A nanobody against ThiS, one mutation at a time

The starting design is a nanobody of 126 residues that rests its three binding loops on the thiamine biosynthesis protein ThiS, over a patch made mostly of loops with a little helix and strand.

The target sequence is MELIVNGKTRTVADDATITRLLEELQINPLRVAVQLNERIIKRELHESTLLQAGDTLEIITFMAGGSS

The starting binder is EVQLVESGGGLVQPGGSLRLSCAASGRNLNPYIMAWYRQAPGKGRELVAGIISSGSTNYADSVKGRFTISRDNAKNTLYLQMNSLRPEDTAVYYCAAGHIRVGRSSGRLTLVPHYWGQGTLVTVSS

Structure prediction before any mutation:
């Protein structure tokens, strides 16, 4: 299925969850926030949240200890 | 293939208690949201309680403070403790397993059940 991830179209496995998407993208789930369809989805819900074709995701990297 | 089998239903007096169990087989249910639904005679099926893999719970307003959902992931089993039962709790109770979907335009979280049990009858009557 096709999703929009950070403004770009991406093809992912059908019936993928947020957790599966992060694995396919090789993203550490502890270092990001995920916004799905304008809604921040708590990490505890990532493995239970099913993605659909045309979903829009923003994967937001935490600036842990970041410098200005 | 996932099978869900409910048990623990029966006849109980108002103010009484019952504990429902839902045994799952076929695969590990840990990533699923588990839920209990009920259907009273002549009515639609309604969500009673849900529980996610981390243990966070959600309840219908009509059962808050009286019912407790829990899960034992090691036994692949879902429970519903029903206390202070009322005649209006009479229904067939269904175990369900599913996922959350987020509406593309609304952003609303919706539970989407994928698997259902056969149901267990709870009758609350004098």
């Amino acid at each position: 299925m096709e999703l929009i991830v950070n403004g770009k179209t991406r093809t992912v496995a059908d019936d993928a969850t947020i957790t599966r998407l992060l694995e396919e993208l090789q993203i550490n789930p502890l270092r990001v926030a995920v916004q799905l369809n304008e809604r921040i989805i708590k990490r505890e819900l990532h493995e239970s949240t099913l993605l659909q074709a045309g979903d829009t995701l923003e994967i937001i990297t935490f600036m842990a200890g970041g410098s200005s | 293939e996932v099978q869900l089998v409910e048990s623990g239903g029966g006849l109980v007096q108002p103010g009484g208690s019952l504990r429902l169990s839902c045994a799952a087989s076929g695969r590990n249910l840990n990533p699923y949201i588990m839920a209990w639904y009920r259907q009273a005679p002549g009515k639609g099926r309604e969500l009673v309680a849900g529980i996610i893999s981390s243990g966070s719970t959600n309840y219908a307003d009509s059962v808050k403070g009286r019912f407790t959902i829990s899960r034992d992931n090691a036994k692949n089993t879902l429970y519903l403790q029903m206390n202070s039962l009322r005649p209006e709790d009479t229904a067939v109770y269904y175990c369900a397993a599913g996922h959350i979907r987020v509406g593309r335009s609304s952003g609303r979280l919706t539970l989407v059940p994928h698997y259902w049990g056969q149901g267990t009858l709870v009758t609350v009557s004098s």

All structures and binding outcomes here are computational estimates, and none has been measured. Residues are numbered sequentially along each chain, not by an antibody scheme.

The binder's CDR1 meets target S48, while CDR2 lies against target E44, L45 and E47. CDR3 reaches furthest, pairing its backbone with target S48 and L50 and extending to target L36, N37, R39 and the loop from Q52 to D55. This design is our first lead, and each mutant is made from, and compared with, the current lead.

Binder I33, in CDR1, packs against target S48. What happens to predicted affinity with I to T at position 33? It falls. Threonine only grazes S48, and the neighbours shift. Binder P31 loses its backbone hydrogen bond to S48 and binder I100 leaves target L45, while gains such as a salt bridge from binder R104 to target D55 do not compensate. The nonpolar isoleucine probably helps seat the surrounding loops.

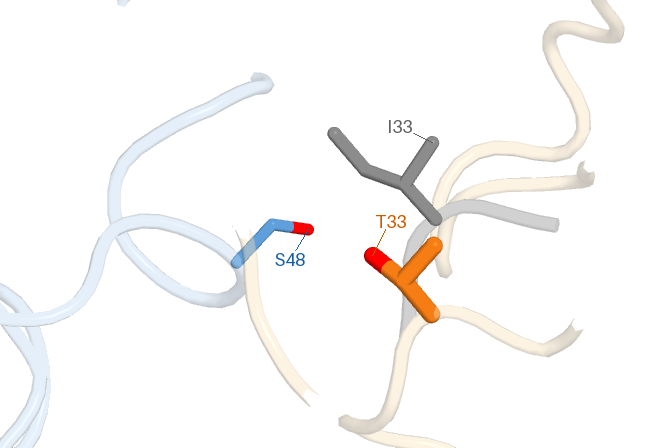
I to T at position 33 beside target S48, with the old side chain gray, the new one orange and the target's residues blue. These views use one predicted model apiece and draw its polar contacts as dashes; some don't hold up in repeat predictions, and the text doesn't count them.

Binder N30, also in CDR1, has no lasting contact with the target. Should N to R at position 30 bind worse than the current lead? No, it is predicted to bind about as well, and the lead stays. Arginine brushes target E47, but so glancing an encounter between opposite charges seems to be worth little.

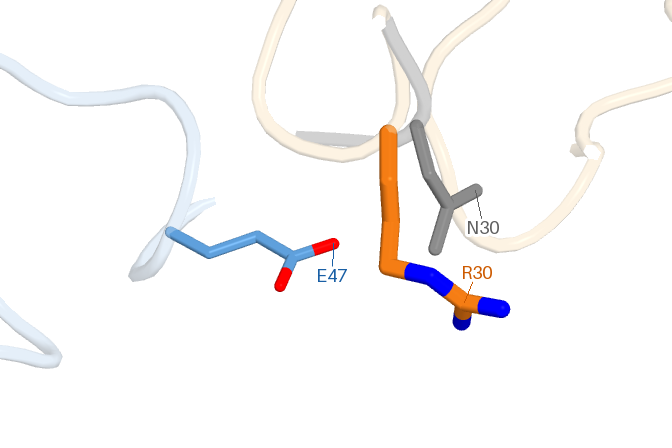
N to R at position 30, with target E47.

In CDR3, binder G107 hydrogen bonds through its backbone to target R39. Is it fair to say that G to L at position 107 outperforms the current lead? No, it is predicted to do far worse. The mutant cannot be placed reliably on the target, so there are no contacts to interpret. Perhaps the loop needs a backbone shape, or a close approach, that glycine allows most easily.

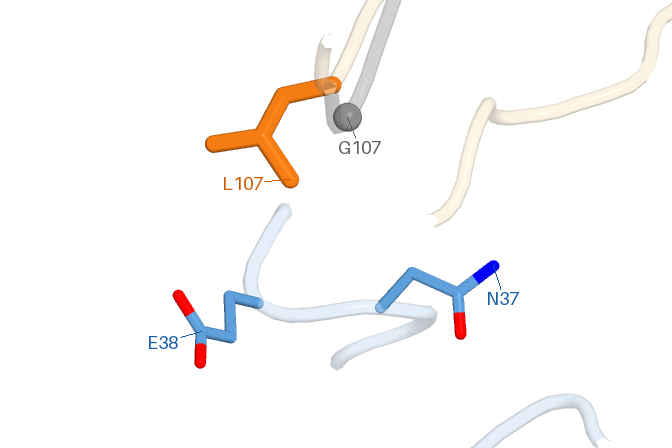
G to L at position 107, with target N37 and E38.

Binder I100, in CDR3, leans on target L45 and forms backbone hydrogen bonds with target S48 and L50. Is I to Y at position 100 worse at binding? No, it is predicted to be better, and it becomes the current lead. Tyrosine keeps those contacts and adds target T49, while binder V102 now packs against target R39. The broad ring likely covers more surface without disturbing the backbone pairing.

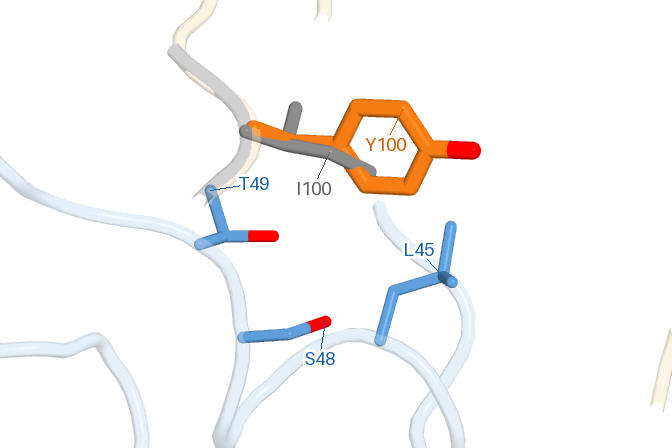
I to Y at position 100, with target L45, S48 and T49.

Binder I52, in CDR2, rests on the target's helical residues E44 and L45. How does predicted affinity respond to I to R at position 52? It drops. Arginine still meets L45 but forms no salt bridge with E44. Binder S56 also loses its hydrogen bond to E44, and binder Y100 loses target T49, suggesting that the long, charged side chain unsettles its neighbours.

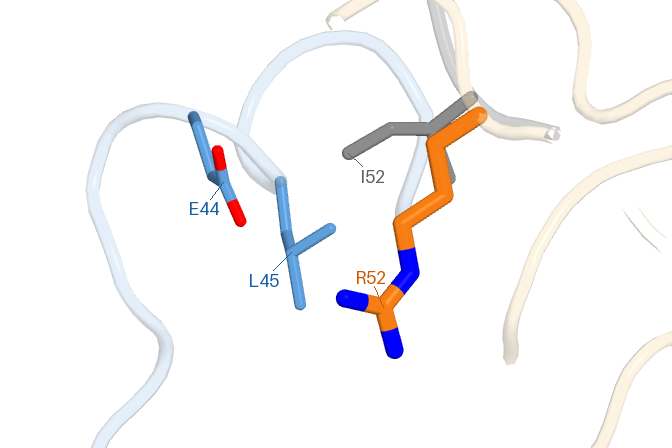
I to R at position 52, with target E44 and L45.

Return to binder N30, which has no steady partner on the target. Would we expect N to S at position 30 to weaken binding? No, the prediction is about the same, and asparagine stays. Serine finds no partner either, as befits a position at the margin of the interface.

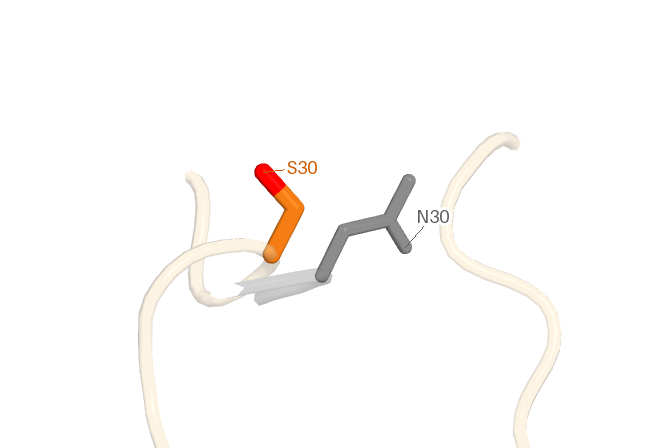
N to S at position 30, with no target residue near enough to be drawn.

Binder H99, in CDR3, lies against target S48 and L50. Does H to T at position 99 beat the current lead? No, predicted performance is on par, and the mutation is not kept. Threonine holds on to L50 and gives up S48, so a small side chain that still reaches the leucine apparently does as much as histidine.

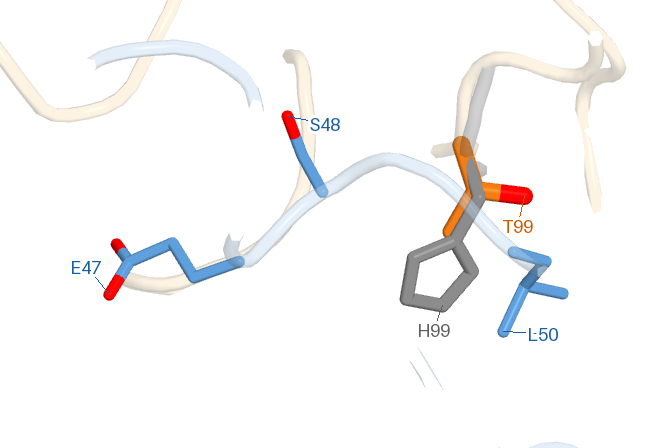
H to T at position 99, with target E47, S48 and L50.

Take the same histidine, still against target S48 and L50. Is H to F at position 99 a poorer binder? No, it is predicted to be a better one, and the current lead now carries both F99 and Y100. Phenylalanine retains both contacts and also reaches target T17. Its larger, nonpolar ring plausibly suits the leucine and the threonine's methyl group better than the polar ring of histidine does.

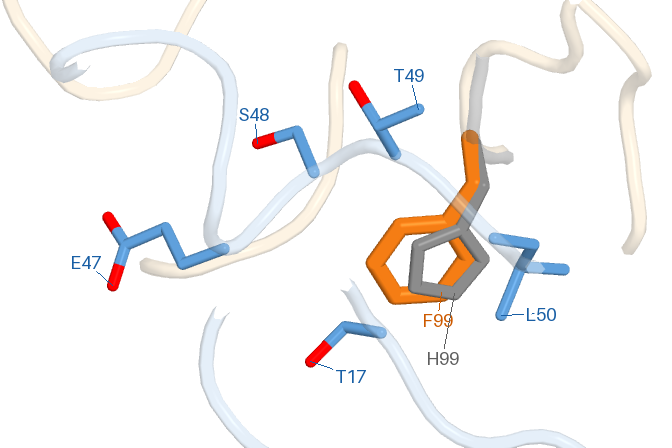
H to F at position 99, with target T17, E47, S48, T49 and L50.

Binder F99 now spans target T17, S48 and L50. What does F to G at position 99 do to predicted affinity? It falls steeply, and no dependable bound arrangement emerges. We can only infer the cause: glycine removes the side chain that covers L50 and may loosen the backbone just where binder Y100 pairs with the target.

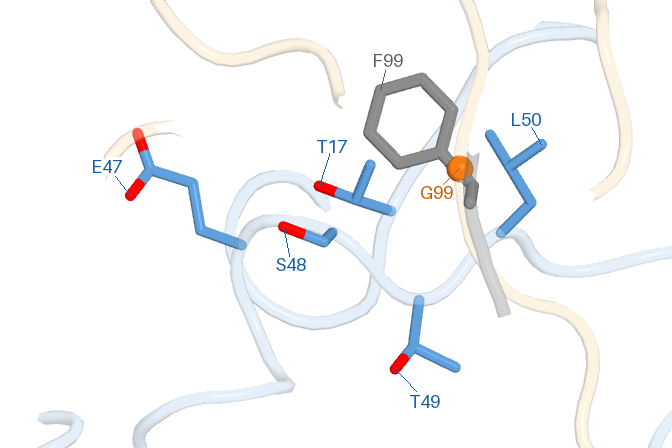
F to G at position 99, with target T17, E47, S48, T49 and L50.

Binder G107 offers only its backbone to target R39. Should G to M at position 107 bind less well than the current lead? Yes, it is predicted to be worse. Methionine preserves the hydrogen bond and adds packing against target E38, so the contacts do not explain the loss. Accommodating a side chain here may strain the loop.

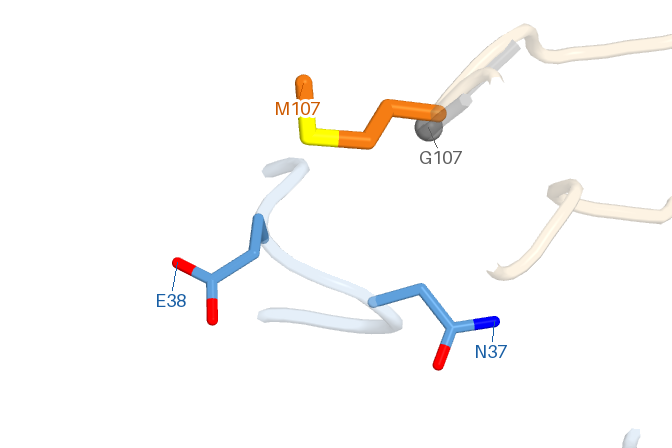
G to M at position 107, with target N37 and E38.

Binder S54, in CDR2, hydrogen bonds to target E44. Can we say that S to K at position 54 improves on the current lead? No, the two are level in predicted binding, so serine remains. Lysine trades the hydrogen bond for packing against E44, with no salt bridge. Placing a positive charge near a glutamate does not ensure that they pair.

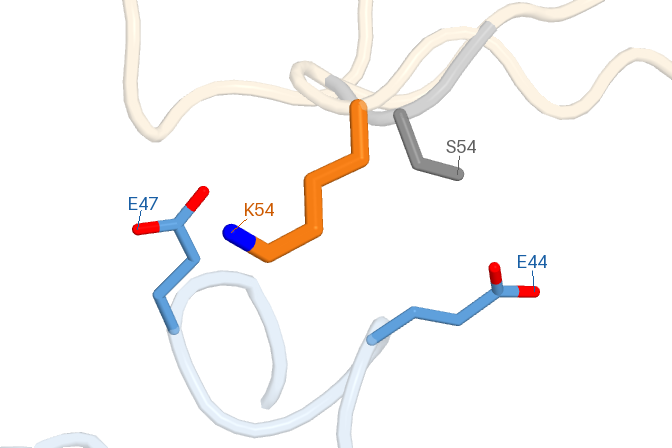
S to K at position 54, with target E44 and E47.

Consider binder G107 again, with its backbone bond to target R39. Is G to Y at position 107 worse at binding? Yes, the prediction is worse. Tyrosine lies against target N37 and E38, but the bond to R39 is gone. The loop probably has to adjust around the ring, at a cost the new packing does not repay.

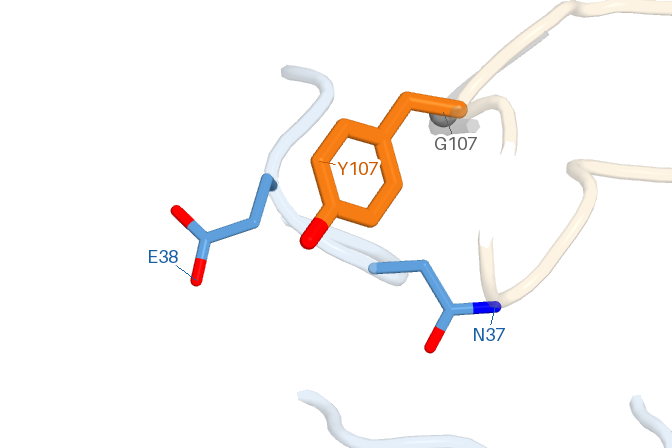
G to Y at position 107, with target N37 and E38.

Binder I52 touches both E44 and L45 on the target helix. Which way does predicted affinity move with I to V at position 52? It holds steady, and the lead is unchanged. Valine, one carbon smaller, lets go of E44 and keeps L45. Set beside the arginine mutant, this suggests that a compact, nonpolar partner for L45 matters more than packing against E44.

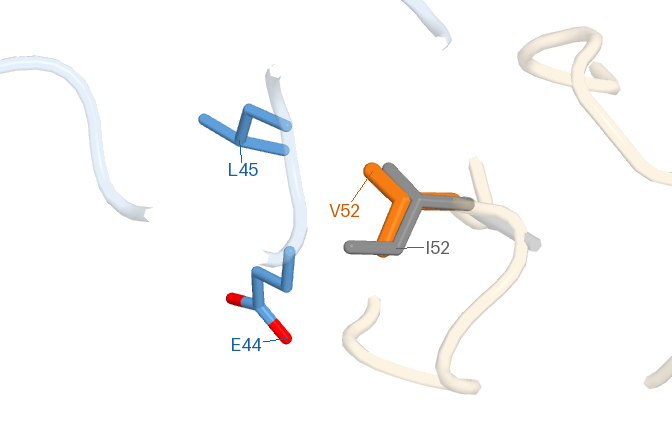
I to V at position 52, with target E44 and L45.

Binder L109, in CDR3, sits against target R39. If we are choosing which to keep, should L to M at position 109 bind worse than the current lead? No, it is expected to bind about equally, and leucine stays. Methionine keeps R39 and reaches target I41 and L45 as well. The added contacts bring no evident benefit, perhaps because holding a flexible side chain in place has its own cost.

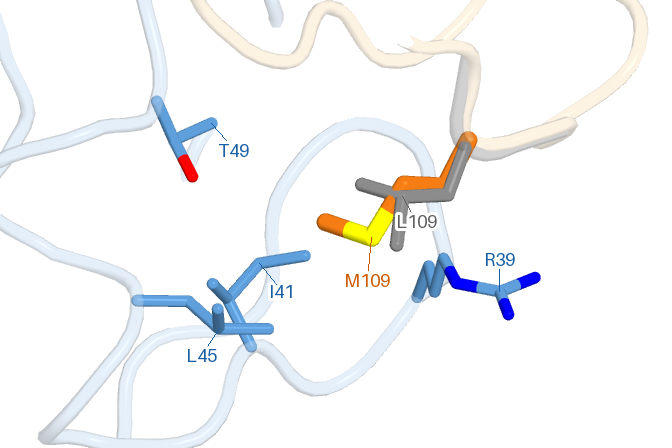
L to M at position 109, with target R39, I41, L45 and T49.

The ring of binder F99 covers target T17, S48 and L50. Does F to P at position 99 outperform the current lead? No, it falls far short in predicted binding, and its placement on the target is too uncertain to read. Proline removes the aromatic ring, lacks a backbone NH and restricts the chain's angles, any of which could upset this stretch of CDR3.

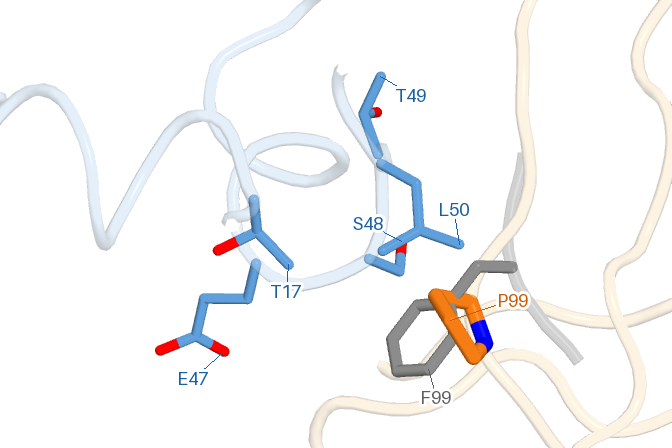
F to P at position 99, with target T17, E47, S48, T49 and L50.

Binder G107 still makes its backbone bond to target R39. Is G to W at position 107 a weaker binder? Yes, it is predicted to be much weaker. Tryptophan keeps that bond, packs against target N37 and E38, and hydrogen bonds to the N37 backbone, while binder R104 slips off target D55. Those contacts hardly account for so large a loss. Since leucine, methionine and tyrosine also lose ground, the likelier cause is the removal of glycine itself.

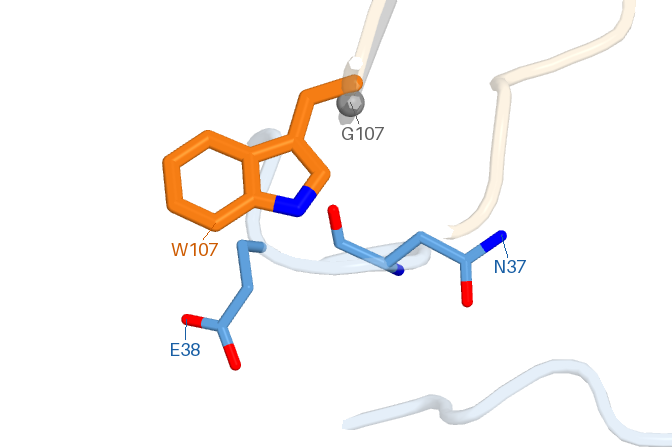
G to W at position 107, with target N37 and E38.

Binder Y100 covers target L45 and T49 while its backbone pairs with target S48 and L50. How does Y to G at position 100 change predicted affinity? It falls sharply. The backbone hydrogen bonds survive, but the packing against both L45 and T49 disappears. Backbone pairing alone seems insufficient here without a substantial side chain beside it.

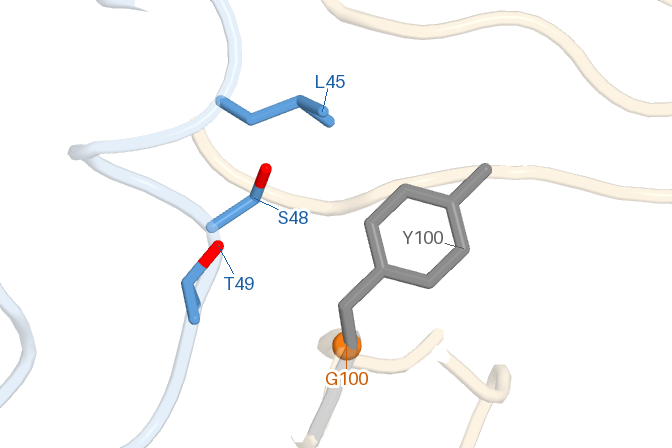
Y to G at position 100, with target L45, S48 and T49.

Back in CDR1, binder I33 presses on target S48. Should I to Q at position 33 bind worse than the current lead? Yes, it is predicted to bind far worse. Glutamine still packs against S48 and even hydrogen bonds to it, so the contacts leave the result unexplained. Threonine and glutamine are both more polar than isoleucine, and taking such groups out of water may cost more here than a hydrogen bond returns.

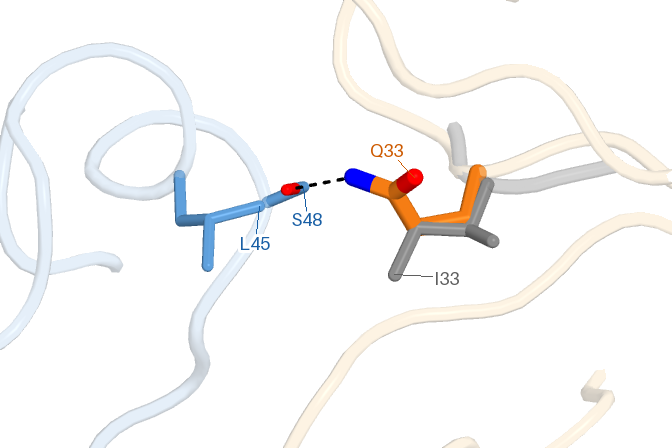
I to Q at position 33, with target L45 and S48.

The best design overall therefore carries two mutations, H to F at position 99 and I to Y at position 100. It is predicted to bind far better than the starting design, although its modelled interface is only moderately certain.

Its sequence is EVQLVESGGGLVQPGGSLRLSCAASGRNLNPYIMAWYRQAPGKGRELVAGIISSGSTNYADSVKGRFTISRDNAKNTLYLQMNSLRPEDTAVYYCAAGFYRVGRSSGRLTLVPHYWGQGTLVTVSS

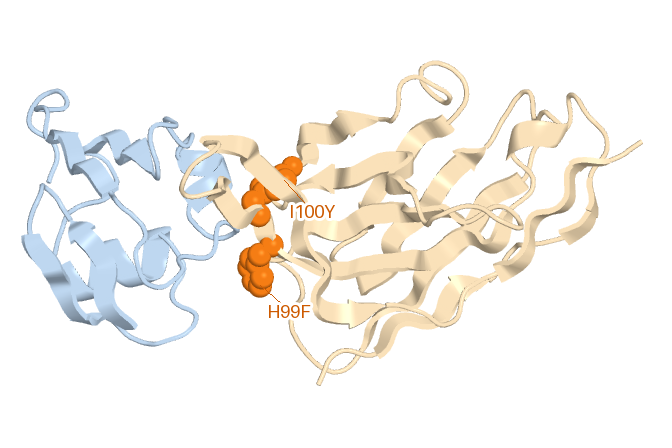
The whole final complex, with the target pale blue, the binder pale orange and the changed side chains, F99 and Y100, as orange spheres.

What, then, does ThiS want from a binder? The predictions favor a CDR3 that pairs its backbone with target S48 and L50 and sets aromatic rings alongside: phenylalanine at binder position 99, over target T17, S48 and L50, and tyrosine at 100, over target L45 and T49. In support, they favor the binder's isoleucine at 33, a compact nonpolar residue such as isoleucine or valine at 52, and glycine at 107. Binder positions 30, 54 and 109 tolerate the mutations tried without gaining from them. Binder P31, S53, V102 and R104 also contact the target, but their preferences are untested.

The predictions disfavor glycine or proline at binder position 99, glycine at 100, polar replacements at 33, arginine at 52 and bulky side chains at 107. At positions 33 and 107, that holds even when the new side chain adds a hydrogen bond to the target.